# Reading mutations in a minibinder against a probable 4-hydroxybenzoyl-CoA thioesterase

The target, a probable 4-hydroxybenzoyl-CoA thioesterase from Lentisphaera: MKTSSFSKTYIVRLHETDLGGIVHHSNYFHWIEETEYALFDHIGEEVVGEFDESLEGSGWPRSEMNVKFVQPVKFRDEIRVDLSIKRIRSAAIVYQVDMFRLNKDGSEDKVLTGNYTATCCLYDGTFQKPPRVIPIPDSFLVKIAAV

The starting 72-residue minibinder: GERVTRRYGDSMEIEAEVDGDRIAAEATVRDPRLSEPVRLNVLLDSSGDSIEDAVDDALYLGRAALREAARR

Backbone model:
């Protein structure tokens, strides 16, 4: 049975840390977002769809995020972000996210676990109306689930 | 771990298995309009979800693949 997850690694940069060299929690969300973008690149999908002549564009706003910060990370730590599908709904995907610090001896320490919901939406390019939730295209579902 | 297989005619088979703290499910979709079978994967957290939840998600994905094949 093939497991369905996508991973990306990061090296903690100095600018991502606060006083004392500890990563500010906002940077965890940046890595999650970057990993999601890398997943979209991997499957050949656009994170933000092209506006057409109707001035509509597609996107995946995050409507809910729940994370547990398990351990701090610091400058020069190597971090792996694992992103997998937790649930699929008609117009939303719930992603499972797990982050690990990779140690030189090959062991790993969990540093974050959680989930978040990305909702499939069309945006009015004029931004006069809130985004409209639409069903996930079948072609997208097939691509993301084949990872 | 616990394992189930569900078959839906000649067009789809779903295998799901509990693997430690995860539940993995795979839909294999066959259709004459496809040049080869399509395999679709789901990975769930076994602490909050059941193997039937994984089967249901894989089934939804398999149905999406069949609809996509019909559009070709």
């Amino acid at each position: 049975m093939k497991t369905s997850s996508f991973s990306k690694t990061y090296i903690v940069r100095l600018h991502e840390t606060d006083l004392g060299g500890i990563v500010h929690h906002s940077n965890y969300f940046h890595w999650i977002e970057e990993t999601e973008y890398a997943l979209f690149d991997h499957i050949g999908e656009e994170v933000v769809g092209e506006f057409d002549e109707s001035l509509e564009g597609s996107g995946w706003p995050r409507s809910e995020m729940n994370v547990k910060f398990v351990q701090p990370v610091k400058f020069r730590d190597e971090i792996r972000v694992d992103l997998s599908i937790k649930r699929i709904r008609s117009a939303a995907i719930v992603y499972q996210v797990d982050m690990f610090r990779l140690n030189k001896d090959g062991s790993e320490d969990k540093v974050l676990t959680g989930n978040y919901t990305a909702t499939c939406c069309l945006y009015d390019g004029t931004f006069q109306k809130p985004p409209r939730v639409i069903p996930i295209p079948d072609s997208f579902l097939v691509k993301i689930a084949a990872v | 771990g616990e394992r189930v297989t569900r078959r839906y005619g000649d067009s789809m088979e779903i295998e799901a298995e509990v693997d430690g703290d995860r539940i993995a499910a795979e839909a294999t979709v066959r259709d004459p309009r496809l040049s080869e079978p399509v395999r679709l994967n789901v990975l769930l957290d076994s602490s909050g979800d059941s193997i039937e939840d994984a089967v249901d998600d894989a089934l939804y994905l398999g149905r999406a693949a069949l609809r996509e094949a019909a559009r070709r």

The target site includes a strand running from S84 to I88, further strand residues such as Q96, D98 and K110, a helical patch from D138 to A146, and both ends of the chain. From here on, target residues are labelled as such, and all others belong to the binder.

Every structure and binding effect described here is computed, not measured. Each variant is made from, and compared with, the current lead, initially the starting design.

## R22->S and A64->K

Judge the R22->S, A64->K variant: does binding to the target drop?

Result: Yes, predicted binding drops. Strand 3 loses a positive charge and the helix gains one. Neither design settles into a reliable pose, so contacts cannot explain the difference. The starting design remains the current lead.

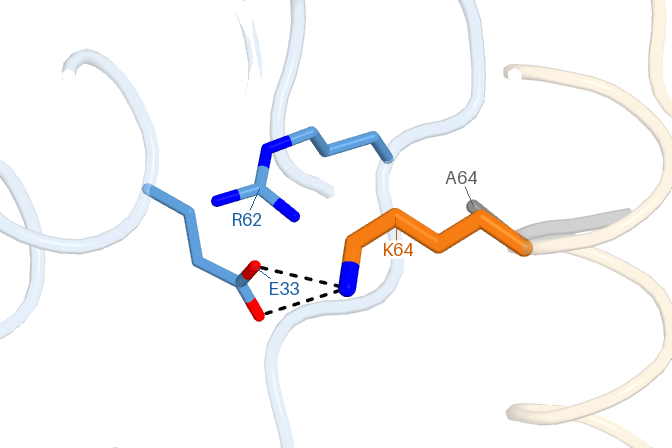
A64->K near target E33 and R62, with the old binder overlaid on the new pose, the old side chain gray, the new one orange and target residues blue. The close-ups each come from a single predicted structure, whose polar contacts are dashed; some don't hold up in repeat predictions, and the text doesn't count them.

## V38->Y

Would V38->Y help or hurt the interaction with the target?

Result: Help, the prediction says, and this becomes the current lead. The binder now has a credible pose, with Y38 on strand 4 resting against target V142. Tyrosine's broad ring plausibly covers this hydrophobic spot better than the short valine can.

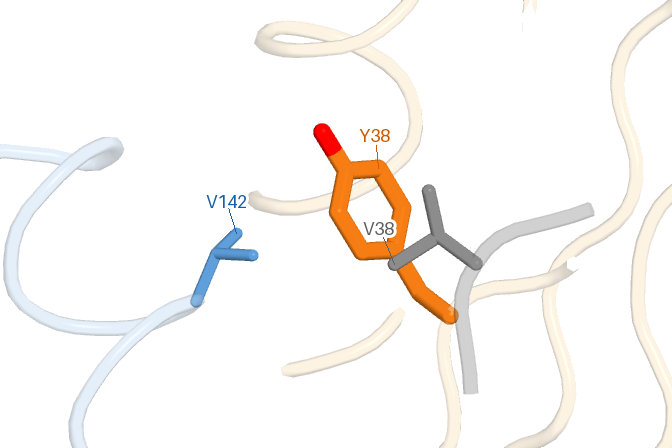
V38->Y beside target V142.

## E15->W and E68->D

Do E15->W and E68->D confer improved recognition of the target?

Result: No, predicted recognition worsens, and neither is kept. On the helix, E68 lies against target D138, S139 and V142 and hydrogen-bonds to the serine's backbone. The shorter aspartate retains only the valine contact, suggesting that reach matters. On strand 2, W15 also loses the glutamate's faint touch on target M1.

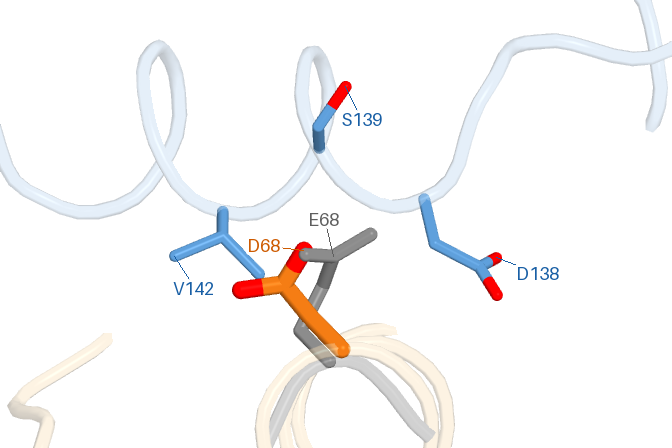
E68->D with target D138, S139 and V142.

## L43->H and A64->M

What happens to binding in the L43->H, A64->M variant?

Result: It likely falls steeply, and the pair is dropped. In the current lead, L43 on strand 4 meets target T3 and pairs backbone to backbone with target I85, while A64 sits against target D138 and L141. The variant has no dependable pose. Either the polar histidine or the longer methionine could be responsible.

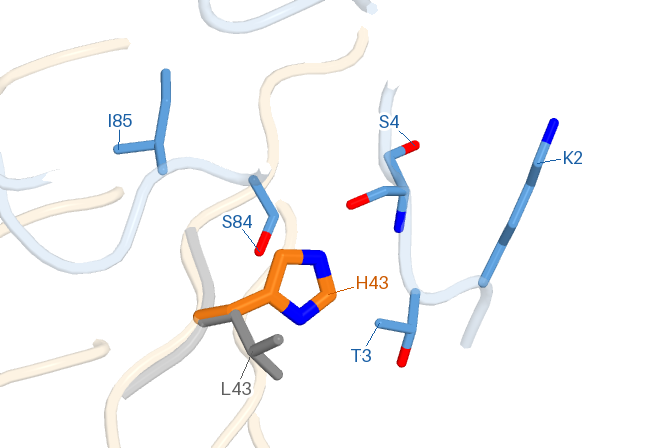
L43->H overlaid on the earlier pose, with target K2, T3, S4, S84 and I85.

## E26->K and D49->L

Is binding to the target diminished in the E26->K, D49->L variant?

Result: Yes, modelled binding is diminished, so the current lead stands. Loop residue D49 forms a salt bridge with target R87, which leucine merely grazes. That loss may outweigh the new contacts along strand 3, where K26 meets target M1, R22 meets target Q96 and A24 meets target T3.

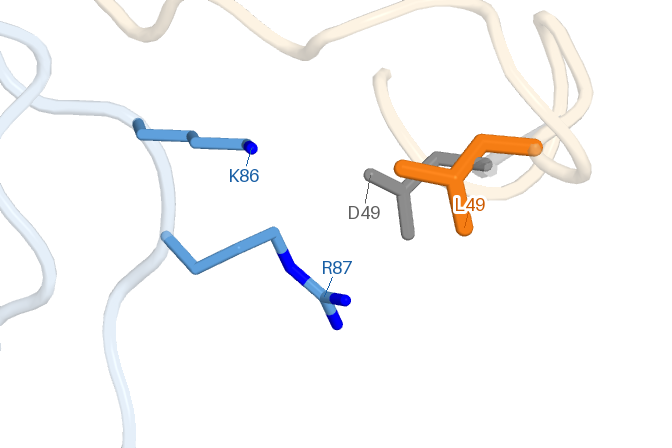
D49->L near target K86 and R87.

## V42->F

Judge the V42->F variant: does binding drop?

Result: Yes, it is predicted to drop, and valine stays. Both side chains pack from strand 4 against target I85. Elsewhere, D45 gains contact with target K86 while E68 parts from target V142. Perhaps the bulky ring shifts how the binder sits, at the expense of the helical patch.

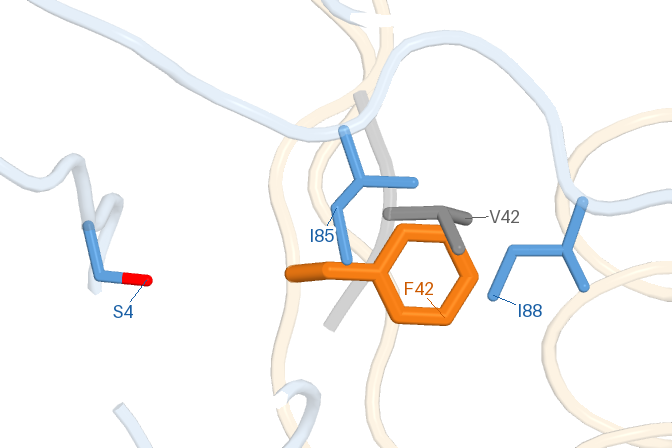
V42->F with target S4, I85 and I88.

## D53->Q and E68->L

Would D53->Q with E68->L help or hurt the interaction?

Result: Hurt, by prediction, so both are set aside. On the helix, Q53 makes fuller contact with target R87 than aspartate does, and elsewhere R22 reaches target Q96. L68 still meets target S139 and V142 and removes a like-charge pairing with target D138. Its side chain cannot hydrogen-bond to the serine's backbone, however, which may be part of the cost.

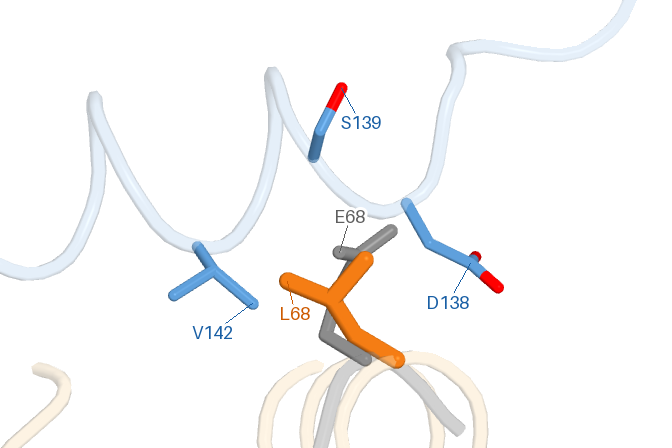
E68->L beside target D138, S139 and V142.

## R22->K and E26->Q

Do R22->K and E26->Q improve recognition of the target?

Result: Yes, computed recognition improves, and both enter the current lead. Where R22 has no stable partner, K22 forms a salt bridge with target D98. Q26 settles against target M1, which glutamate only brushes. N41 also gains a hydrogen bond to the backbone of target A145, while R71 loses its bridge to target D138. The new charge pair is an attractive explanation, but either mutation may contribute.

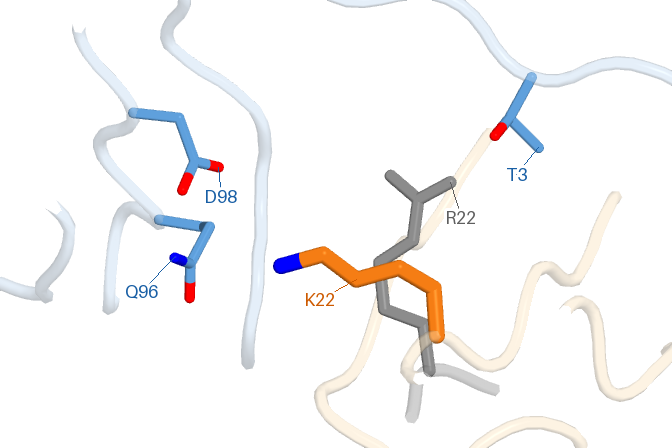
R22->K with target T3, Q96 and D98.

## L43->M and R67->Y

What happens to binding with L43->M and R67->Y?

Result: It likely plunges, and the current lead is unchanged. L43 contacts target S84 and pairs with the backbone of target I85, while helix residue R67 bridges to target D138. The variant cannot be placed reliably. Tyrosine lacks the charge for that bridge, though flexible methionine might also unsettle the strand.

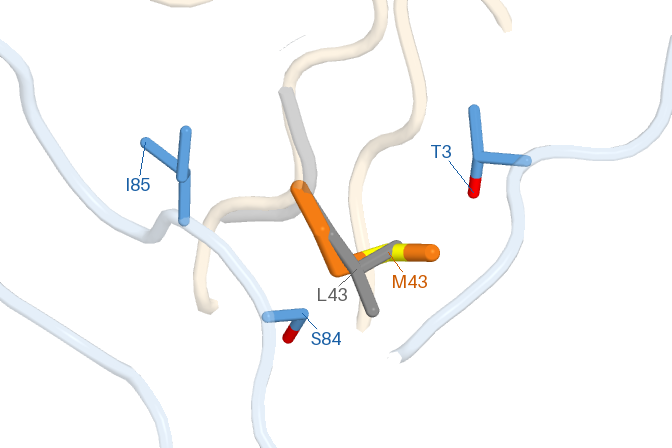
L43->M overlaid on the earlier pose, near target T3, S84 and I85.

## R3->H and Y38->R

Is binding diminished in the R3->H, Y38->R variant?

Result: Yes, predicted binding is greatly diminished, and neither is kept. R38 still meets target V142, but a charged side chain probably suits that hydrophobic spot less than a ring does. Position 3 on strand 1 also loses its marginal contact with target M1, and N41 its hydrogen bond to target A145, so the blame cannot be pinned down.

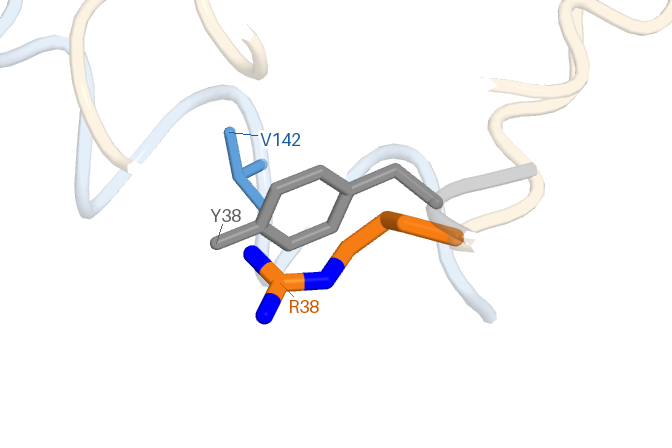
Y38->R beside target V142.

## K22->P and R67->H

Judge the K22->P, R67->H variant: does binding drop?

Result: Yes, modelled binding drops sharply, and the pair is discarded. Both original residues make salt bridges, K22 to target D98 and R67 to target D138, and no trustworthy pose survives their replacement. Histidine is shorter than arginine and mostly neutral, while proline removes a charge and may distort strand 3.

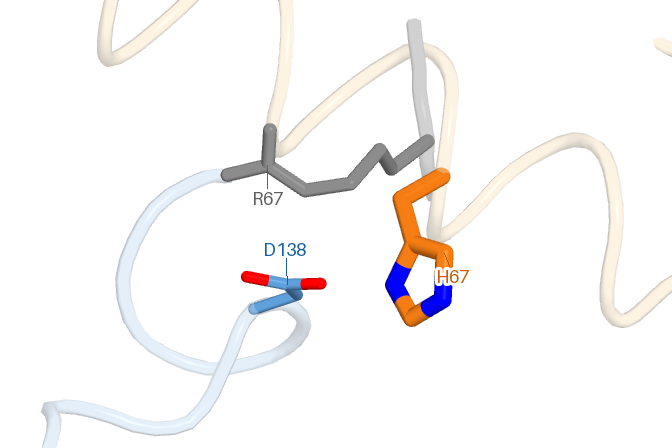
R67->H with target D138.

## L44->Q and A64->I

Would L44->Q with A64->I help or hurt?

Result: Help, according to the prediction, and both are carried forward. On strand 4, Q44 preserves leucine's packing against target K86 and uses its amide to hydrogen-bond to that residue's backbone. I64 meets target D138 and L141 as alanine does, possibly filling the space better. Elsewhere, V42 contacts target I85 and D21 bridges to target K110, although the like-charged K22 now lies near that lysine too. The two mutations' contributions cannot be separated.

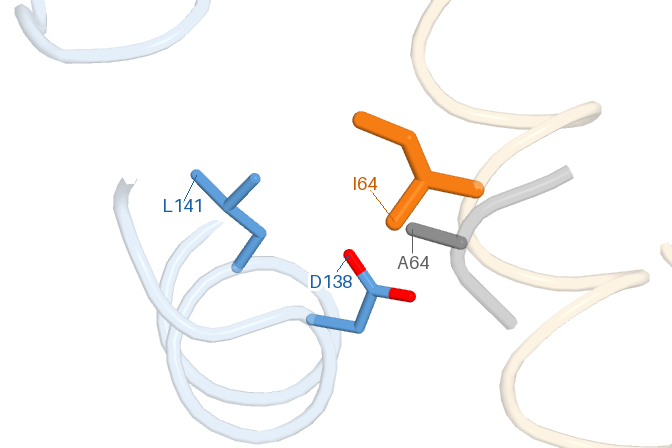
A64->I beside target D138 and L141.

## D19->Q and D57->T

Do D19->Q and D57->T confer improved recognition?

Result: Yes, predicted recognition improves, making this the current lead. T57 on the helix stays against target R87 but gives up aspartate's salt bridge, and Q19 on strand 2 gains a glancing contact with target M1. L43 picks up target Q96 and L61 regains target L141, while V42 leaves target I85 and D45 nears the like-charged target D98. These mixed changes offer no clear explanation.

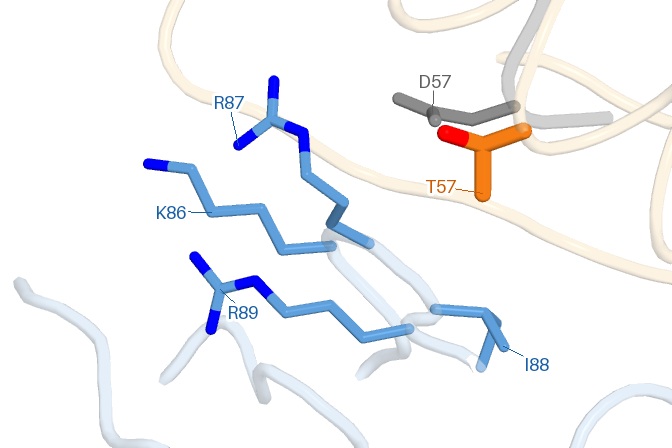
D57->T with target K86, R87, I88 and R89.

## E15->P and D49->W

What happens to binding in the E15->P, D49->W variant?

Result: It likely goes far down, so neither is adopted. In the current lead, E15 rests on target M1 and D49 bridges to both target K86 and R87. The variant finds no convincing pose. Tryptophan cannot replace those charge pairs, and proline may disrupt strand 2.

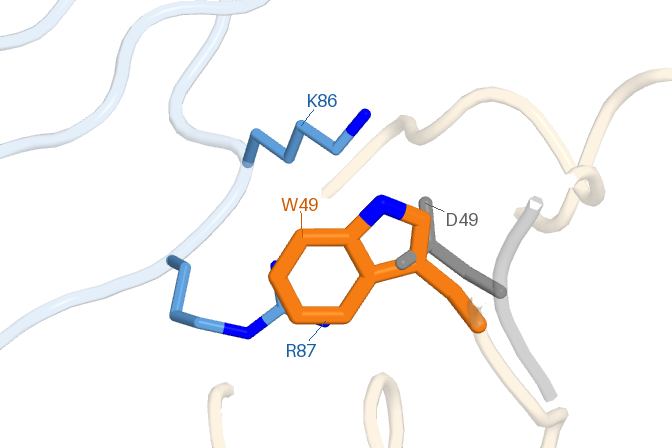
D49->W overlaid on the earlier pose, near target K86 and R87.

## L40->A and L43->R

Is binding diminished in the L40->A, L43->R variant?

Result: No, computed binding is about the same, and the current lead stays. L40 on strand 4 covers target V142, A145 and A146, whereas alanine reaches only target A145. R43 keeps target S84 and the backbone pairing with target I85, and trades contact with target Q96 for a hydrogen bond to target T3. Y38 adds packing on target A146 and a hydrogen bond to the backbone of target V142, so gains may offset losses.

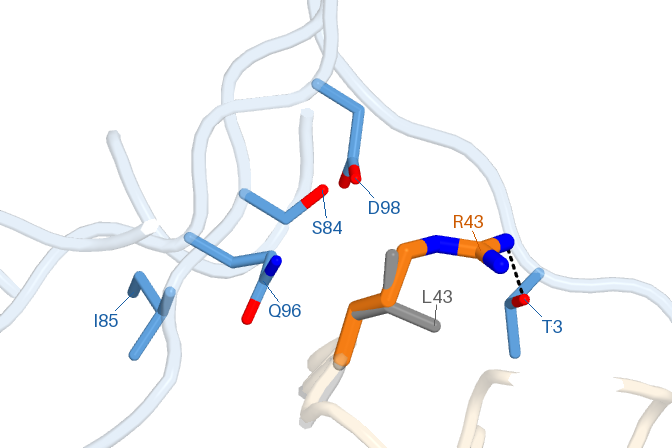
L43->R among target T3, S84, I85, Q96 and D98.

## S47->A and D53->E

Judge the S47->A, D53->E variant: does binding drop?

Result: No, it is expected to hold steady, and neither is kept. Loop position 47 has no lasting target contact in either form. The longer E53 turns a fleeting touch on target R87 into a salt bridge, which perhaps adds little because D49 already pairs with that arginine.

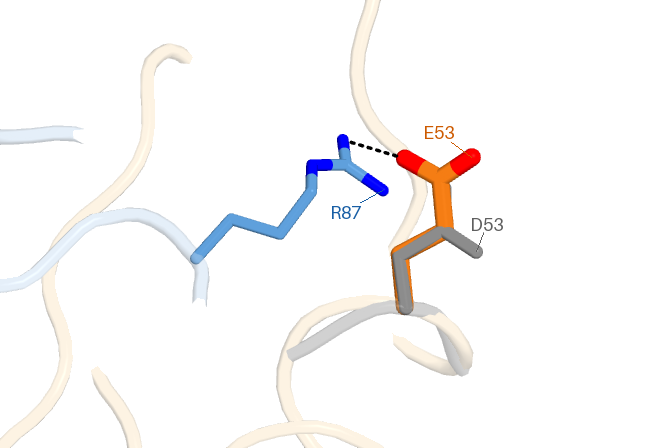
D53->E beside target R87.

## G48->T and D53->E

Would G48->T with D53->E help or hurt?

Result: Neither, really, in the prediction, so the current lead holds. Unlike glycine, T48 in the loop just brushes target K86, and D45 is no longer close to target D98. E53 again bridges to target R87 without a net gain. A salt bridge may barely repay the cost of taking its charges out of water.

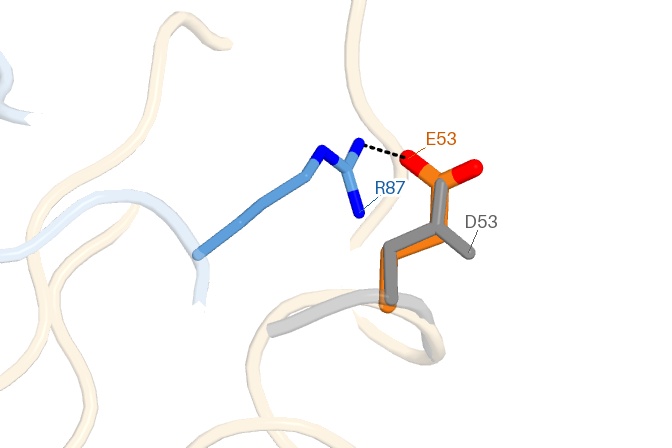
D53->E near target R87.

## E68->L and R71->Y

Do E68->L and R71->Y improve recognition of the target?

Result: No, modelled recognition worsens, and both are dropped. In the current lead, helix residue R71 once more bridges to target D138, whereas tyrosine finds no stable partner. L68 retains target S139 and V142 but leaves target D138, and I64 loses target L141. These losses seem to outweigh a regained hydrogen bond from N41 to target A145.

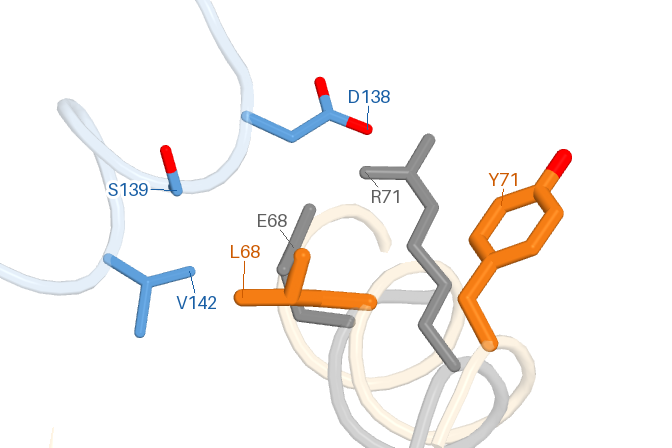
E68->L and R71->Y with target D138, S139 and V142.

## D49->N

What happens to binding in the D49->N variant?

Result: It is predicted to fall sharply, and aspartate stays. Asparagine is nearly the same size but cannot form the salt bridges to target K86 and R87, and the binder no longer docks convincingly. Because this mutation comes alone, it points to the negative charge, in agreement with the losses in the leucine and tryptophan variants.

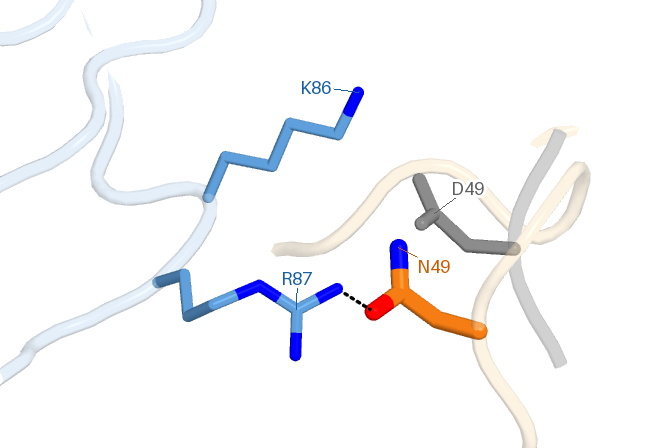
D49->N with target K86 and R87.

## What this target wants from a binder

The best design carries D19->Q, R22->K, E26->Q, V38->Y, L44->Q, D57->T and A64->I. Its interface is modelled with confidence, and its predicted binding is far better than that of the starting design.

Its sequence: GERVTRRYGDSMEIEAEVQGDKIAAQATVRDPRLSEPYRLNVLQDSSGDSIEDAVDTALYLGRIALREAARR

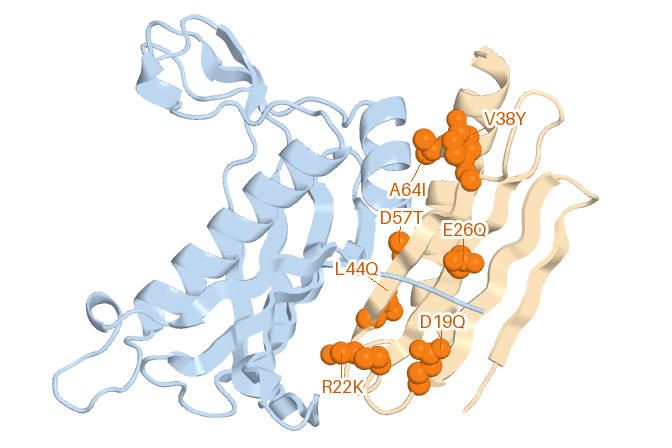
The whole final complex, with the target pale blue, the binder pale orange and side chains that differ from the start as orange spheres.

The predictions favor a binder that pairs one strand with the target's backbone, through L43 to target I85 and N41 to target A145, with the amide of Q44 adding a hydrogen bond to target K86. They also favor hydrophobic cover nearby: an aromatic ring at 38 on target V142, Y60 and L61 on target I88, and L61 and I64 on target L141. Of the retained mutations, only V38->Y shows its benefit alone.

Around that core, the predictions favor complementary charges. The clearest case is an aspartate at 49 facing target K86 and R87. In addition, K22 faces target D98, D21 faces target K110, and R67 and R71 face target D138. A long polar side chain seems preferred at 68, since every variant replacing that glutamate fares worse, though each carries a second mutation.

The predictions argue against neutralizing 49 or placing a bulky ring at 42. With less certainty, because the mutations come in pairs, they disfavor replacing R67, putting a charge at 38 and introducing proline into strands. Position 43 remains ambiguous, as arginine is tolerated while the variants containing histidine or methionine fare badly. An extra salt bridge from 53 to target R87 brings no evident predicted gain.